Nanobody variants against small ribosomal subunit protein bS6

The target is small ribosomal subunit protein bS6 from Spirochaetota.

Target sequence: MRDYEFTVIFDANEEKTTAGLELVTQAFAEKGVIITKQDDMGVRTLAYLIKKQDKGHYVYFELQADPADIKGYEKQFLLAPQILKFLFVKKEIHAPKKKD

Starting nanobody, numbered sequentially along the chain: QLQLVETGGGLVKPGGSLRLSCVVSGFPVRHSAMAWVRQAPGKELEWVSSILGNGGYIYYEDSVKGRFTISTDNAKNTLYLQMSSLKPEDTAVYYCARALLVRSRNPEYFSHWGQGTQVTVSS

The predicted pose of the binder on its target:
Amino acid sequence: MRDYEFTVIFDANEEKTTAGLELVTQAFAEKGVIITKQDDMGVRTLAYLIKKQDKGHYVYFELQADPADIKGYEKQFLLAPQILKFLFVKKEIHAPKKKD
Amino acid sequence: QLQLVETGGGLVKPGGSLRLSCVVSGFPVRHSAMAWVRQAPGKELEWVSSILGNGGYIYYEDSVKGRFTISTDNAKNTLYLQMSSLKPEDTAVYYCARALLVRSRNPEYFSHWGQGTQVTVSS
């Protein structure tokens, strides 16, 4: 298990945002991913069109997940029409001073 | 099959206490965001409190801060709401729910709901 940051941009249509959140959280639950932080950043204007959308609903997660599962999530989420863009970033292991 | 079952409601005098329980099956509370939402007679749903089941992040509506405590027992897959210093305005049906967004107050971001338990605060 490693610590990850995961940012996802959903279609800003509220029904599609909800469906995307259900898809993401179900995929994580099936593999025992632990969500340690979740920040709803809301609907924001995109710097360029993605899937013909100029707005997206941003949600940020911090996760504890198995590195072996990340590629599977990426393949699944890439195919989801409700997800405009996403990024997993592995958190590096640092000295404790970071949290101060 | 996903199921949420609330218990622990009842009639209580102002200033009294109650503990609500929500037994969850079909998904682990530890891996979920969970919430309590209430509906007073003739009123809209009102978010009360949320908890991120394993991260310890806890949020309360301002009117219940200091009086209500949300918690989980992950071994029993159960969500709790400890209510104290109860007021007549707390009278409502209380629902437990699985939240898609732990900090959202919008009931449309709650994916699964229990049947509710009645809390009545009356002198």

All structures and binding outcomes here are computed predictions, and none has been measured.

If the nanobody takes the CDR3 edit p.Arg98Asn, its complex with the target is predicted to form less readily. Arg98 only grazes Thr25 and Gln26 on the target's helix, yet the mutant cannot be placed with confidence. Such light contacts do not explain the loss, and the starting design remains the current lead.

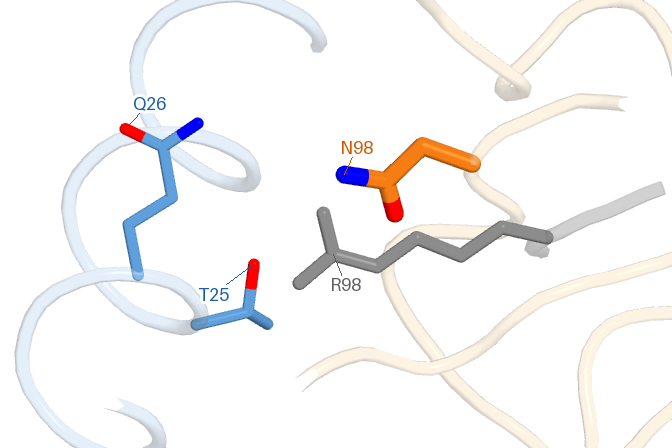
The site of p.Arg98Asn, with the old side chain in gray, the new one in orange, and target residues Thr25 and Gln26 in blue. In every panel, a dashed line is a polar contact in that particular model; the text counts only contacts that most of the models share.

According to the prediction, the p.Ile58Thr mutant binds better than the current lead. Neither side chain at this CDR2 position keeps a contact with the target. However, the neighboring Tyr59 gains a hydrogen bond to the backbone of target Gln38, while the nanobody's His31 loosens against target Gly32. The benefit is probably indirect, through how CDR2 sits against the target's strand. Thr58 is carried forward.

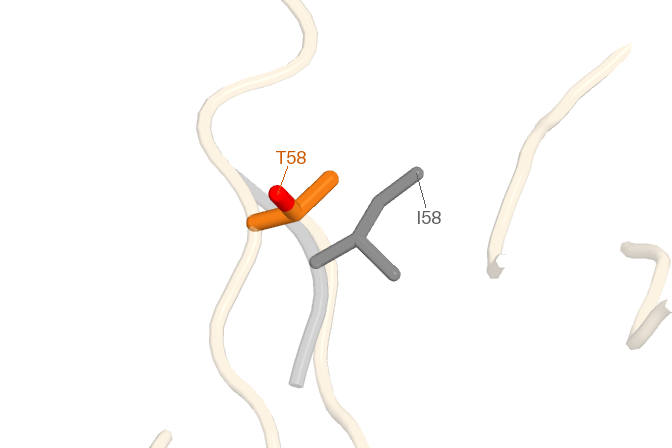
The site of p.Ile58Thr, with no target residue near enough to be drawn.

Taken on its own, p.Leu100Met appears to strongly disfavor binding in the model. Leu100, in CDR3, rests against Leu21 and Glu22 of the target's helix while its backbone hydrogen-bonds to Gln38 on the strand. Methionine gives no reliable bound arrangement, perhaps because a longer, flexible chain fits here less well than a branched one. Leucine stays.

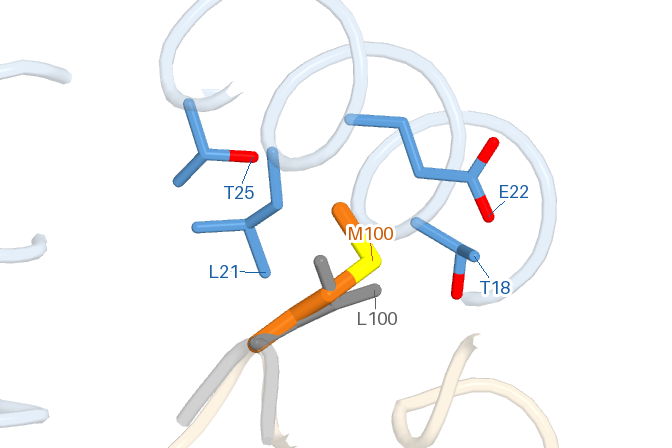
The p.Leu100Met mutant overlaid on the earlier design's pose, with target Thr18, Leu21, Glu22 and Thr25.

The edit p.Arg98Gln is predicted to weaken binding greatly. Arg98 now just brushes target Thr25, and with glutamine the nanobody's placement becomes uncertain. Since both neutral amides fare badly, arginine's charge or reach may help organize CDR3, though the contacts do not show this. Arg98 is retained.

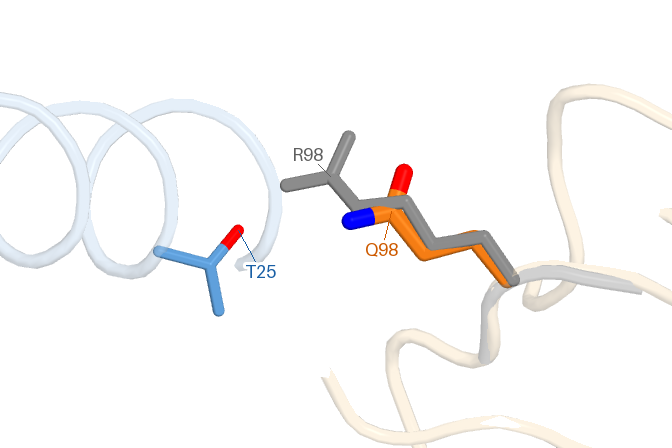
The p.Arg98Gln mutant overlaid on the earlier design's pose, beside target Thr25.

With p.His31Lys in CDR1, the complex is expected to form far less readily. His31 makes only glancing contact with Gly32 in a target loop, but the lysine mutant has no dependable docking. A flexible cation may suit this spot less well than a compact ring, although so slight a contact cannot account for the size of the effect. Histidine stays.

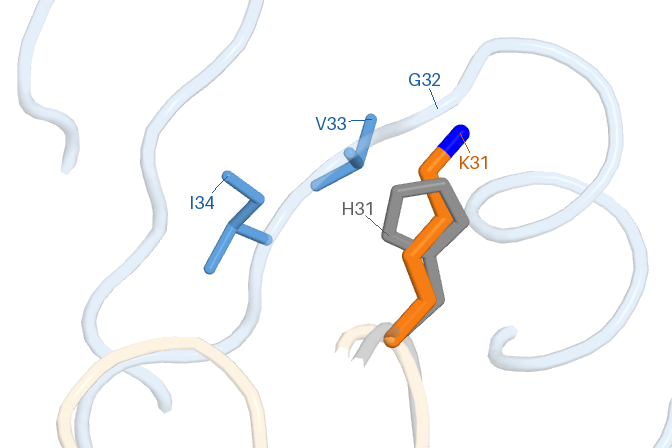
The p.His31Lys mutant superposed on the earlier design's pose, with target Gly32, Val33 and Ile34.

By the prediction, the p.Leu101Tyr mutant binds far worse than the current lead. Leu101, in CDR3, nestles between the target's helix and strands, against Leu21, Asp40 and Val59. Tyrosine leaves the complex poorly defined, plausibly because its ring and hydroxyl are hard to accommodate there. The edit is dropped.

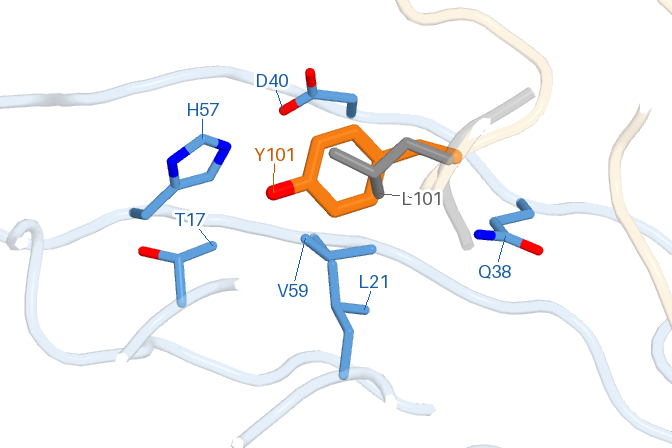
The site of p.Leu101Tyr among target Thr17, Leu21, Gln38, Asp40, His57 and Val59.

On its own, p.Glu108Lys in CDR3 appears to favor binding in the model. Glu108 skims target Thr18 in the current lead, and in the starting design it lies close to the like-charged target Glu14. Lysine lightly touches target Glu14, Glu15 and Thr18. With so little packing, the gain is probably electrostatic, as a positive charge replaces a negative one beside an acidic patch. Lys108 joins Thr58 in the current lead.

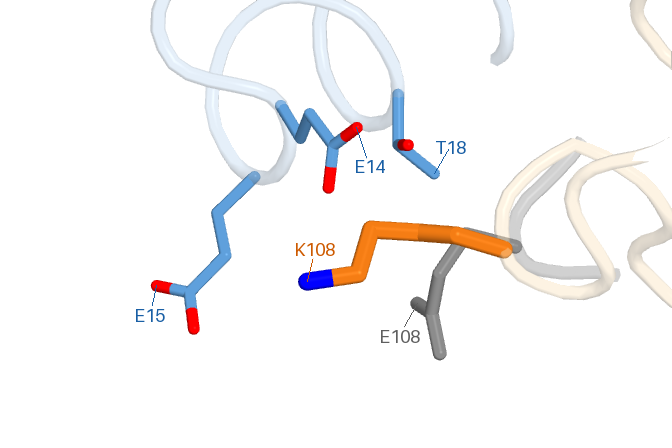
The site of p.Glu108Lys, with target Glu14, Glu15 and Thr18.

The edit p.Tyr109Asn is predicted to weaken binding. Tyr109, also in CDR3, lies across Thr17, Thr18 and Leu21 of the target's helix. Asparagine trades that packing for a hydrogen bond to Thr18, which apparently does not repay the loss of the ring's broad surface. Tyrosine is kept.

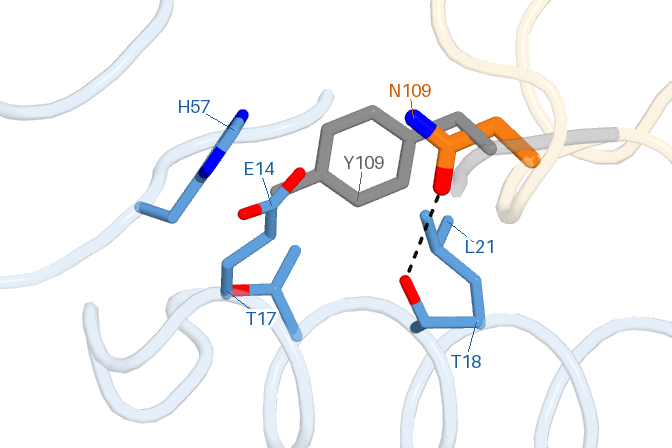
The site of p.Tyr109Asn, with target Glu14, Thr17, Thr18, Leu21 and His57.

If the nanobody takes p.Leu100Gln, the complex is expected to form much less readily. Where leucine has a defined seat on target Leu21 and Glu22, glutamine yields no convincing bound structure. Polarity may contribute, but nonpolar methionine also fares badly, which suggests that leucine's shape matters. The current lead is unchanged.

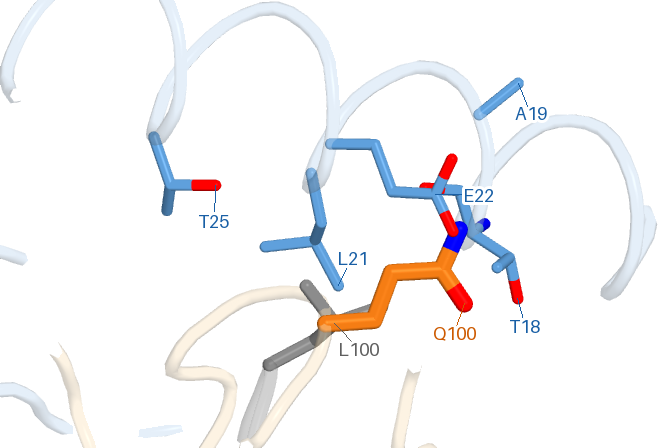
The p.Leu100Gln mutant superposed on the earlier design's pose, with target Thr18, Ala19, Leu21, Glu22 and Thr25.

According to the prediction, the p.Tyr109Gly mutant binds far worse than the current lead. Glycine gives up the ring's packing on the target's helix and makes no lasting contact of its own. The nanobody's Leu101 also loses target Val59, so Tyr109 may help seat the rest of CDR3. The edit is not kept.

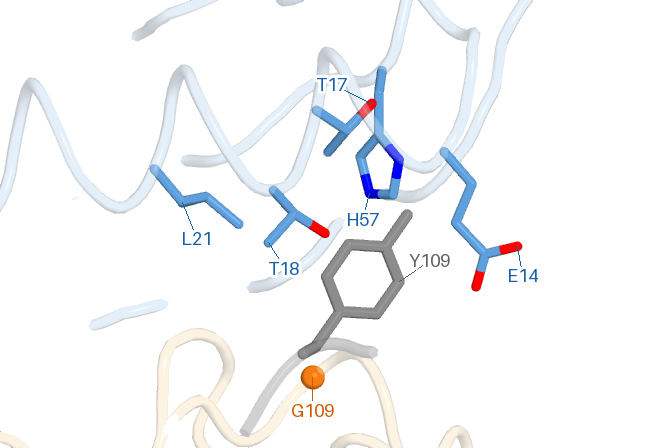
The site of p.Tyr109Gly, with target Glu14, Thr17, Thr18, Leu21 and His57.

Taken alone, p.Tyr59Trp in CDR2 appears neutral for predicted binding. Tyr59 hydrogen-bonds to the backbone of target Gln38, whereas tryptophan merely grazes that residue. Either the bond contributes little or the larger ring compensates in a way the contacts do not reveal. The current lead keeps tyrosine.

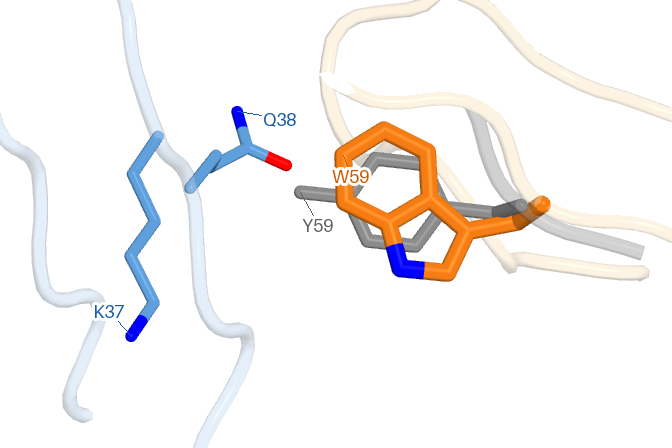
The site of p.Tyr59Trp beside target Lys37 and Gln38.

The edit p.Ser32Phe is predicted to strengthen binding greatly. Ser32, in CDR1, has no persistent target contact, while phenylalanine reaches Ala29 on the target's helix. The adjacent His31 now also packs against Ala29 and hydrogen-bonds to the backbone of target Val33. In CDR3, packing on target Thr18 passes from Tyr109 to Leu100. The ring seems to fill unused space and settle CDR1 onto the target. Phe32 is carried forward with Thr58 and Lys108.

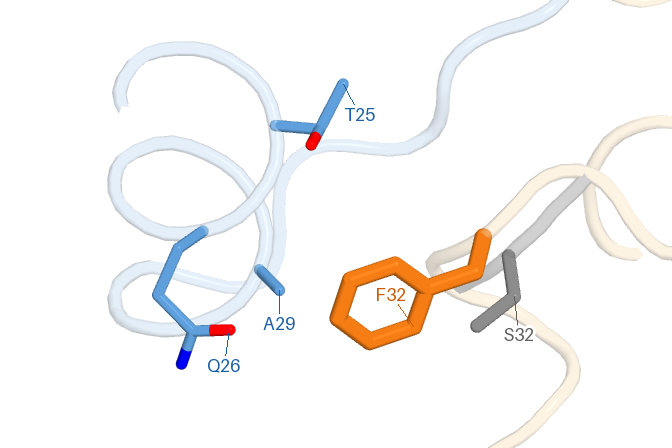
The site of p.Ser32Phe, with target Thr25, Gln26 and Ala29.

With p.Leu52Lys in CDR2, the complex is expected to form far less readily. Leu52 lies along Ile35, Thr36 and Lys37 of the target's strand. Lysine keeps Ile35 and hydrogen-bonds to the Thr36 backbone, but the nanobody's Tyr57 comes off target Lys37, and its His31 and Tyr59 lose their bonds to the target backbone. Repulsion from Lys37 could explain this wider disturbance. Leucine stays.

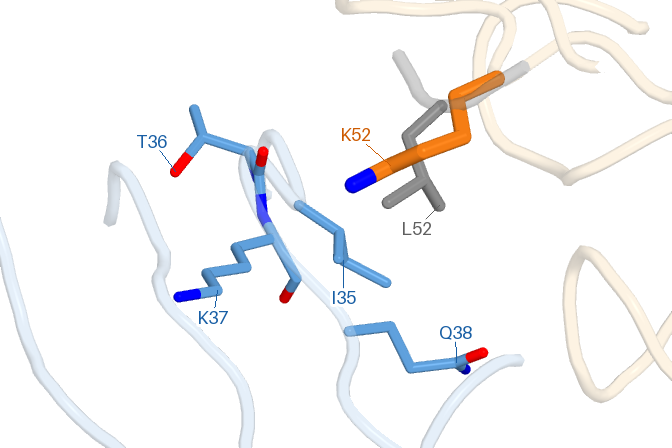
The site of p.Leu52Lys, with target Ile35, Thr36, Lys37 and Gln38.

In the prediction, the p.Leu101Phe mutant binds far worse than the current lead. Phenylalanine retains leucine's contacts with target Leu21, Asp40 and Val59 and adds His57, while the nanobody's Phe32 picks up target Gln26. However, Tyr109 leaves target Thr17 and Leu21 to pack against and hydrogen-bond with Glu14. The extra bulk seems to dislodge Tyr109, at a cost the new contacts do not cover. Leu101 is retained.

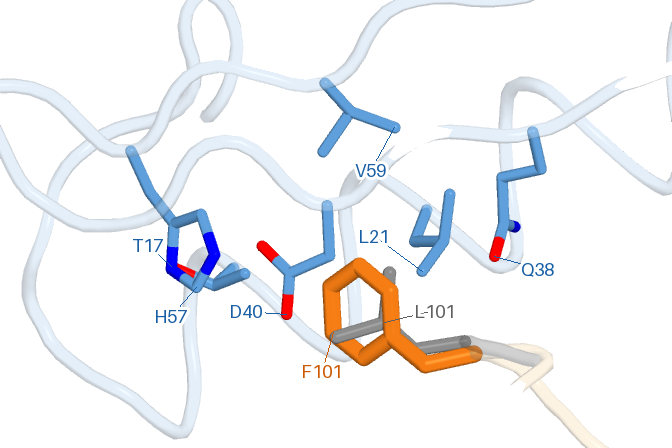
The site of p.Leu101Phe among target Thr17, Leu21, Gln38, Asp40, His57 and Val59.

By itself, p.Leu101Ser appears to strongly disfavor binding in the model. The mutant cannot be docked reliably, and serine is presumably too small and polar to replace leucine against target Leu21 and Val59. Together with the aromatic mutants, this points to a site suited to a medium aliphatic side chain. The current lead stands.

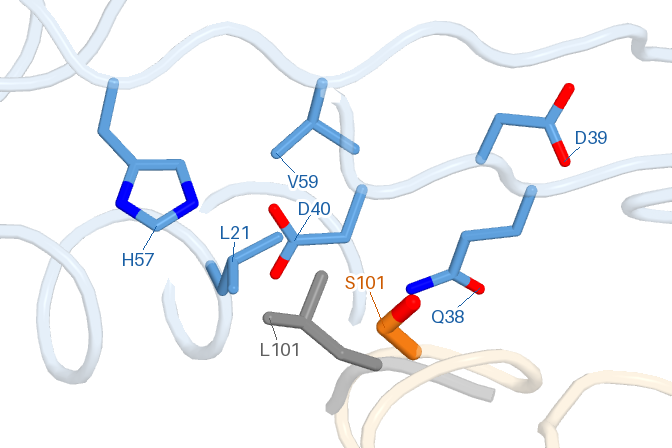
The site of p.Leu101Ser among target Leu21, Gln38, Asp39, Asp40, His57 and Val59.

The edit p.Leu52Phe is predicted to weaken binding. The ring keeps leucine's contacts with target Ile35 and Lys37 but exchanges Thr36 for Gln38, and the nanobody's His31 loses its bond to target Val33. Extra nonpolar bulk seems less disruptive here than a positive charge, though it may still shift the nanobody along the strand. Leu52 stays.

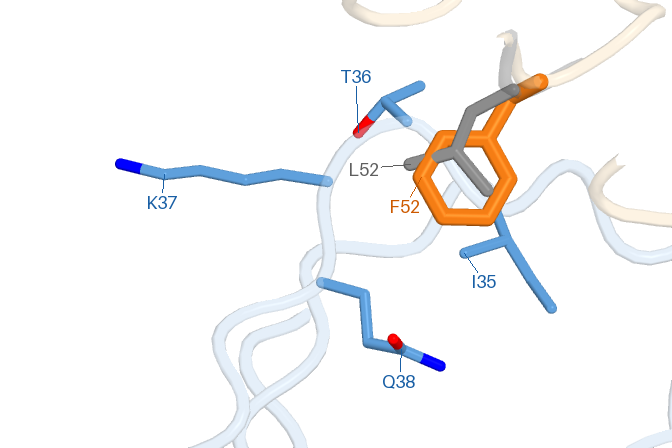
The site of p.Leu52Phe, with target Ile35, Thr36, Lys37 and Gln38.

The best design overall carries p.Ser32Phe, p.Ile58Thr and p.Glu108Lys. It is predicted to bind far better than the starting nanobody, and its interface is modelled with confidence. In this complex, Lys108 packs against target Glu14 and forms a salt bridge with it.

Final sequence: QLQLVETGGGLVKPGGSLRLSCVVSGFPVRHFAMAWVRQAPGKELEWVSSILGNGGYTYYEDSVKGRFTISTDNAKNTLYLQMSSLKPEDTAVYYCARALLVRSRNPKYFSHWGQGTQVTVSS

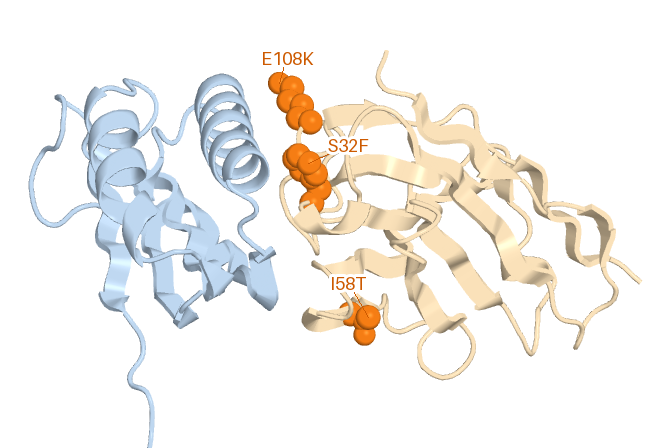
The whole final complex, with the target in pale blue, the nanobody in pale orange, and side chains that differ from the start as orange spheres.

The predictions favor a binder that spans the target's helix and strands with closely fitted nonpolar side chains. In CDR3, that means leucines at 100 and 101 around target Leu21, and the Tyr109 ring over target Thr17 and Leu21. The backbones of Leu100 and Val102 hydrogen-bond to target Gln38. Near target Glu14, where the binder's Asn106 makes a hydrogen bond, a positive charge at 108 is preferred to a negative one.

In CDR1, they favor a phenylalanine ring at 32 against target Ala29, with His31 reaching the adjoining target loop. In CDR2, Leu52 and Tyr57 cover the target's strand, threonine is preferred to isoleucine at 58, and either tyrosine or tryptophan serves at 59. The changes to avoid, by these predictions, are methionine or glutamine at 100, aromatic or small polar residues at 101, removal of the ring at 109, lysine at 31 or 52, and extra bulk at 52. They also argue against replacing Arg98 with an amide, even though it scarcely meets the target.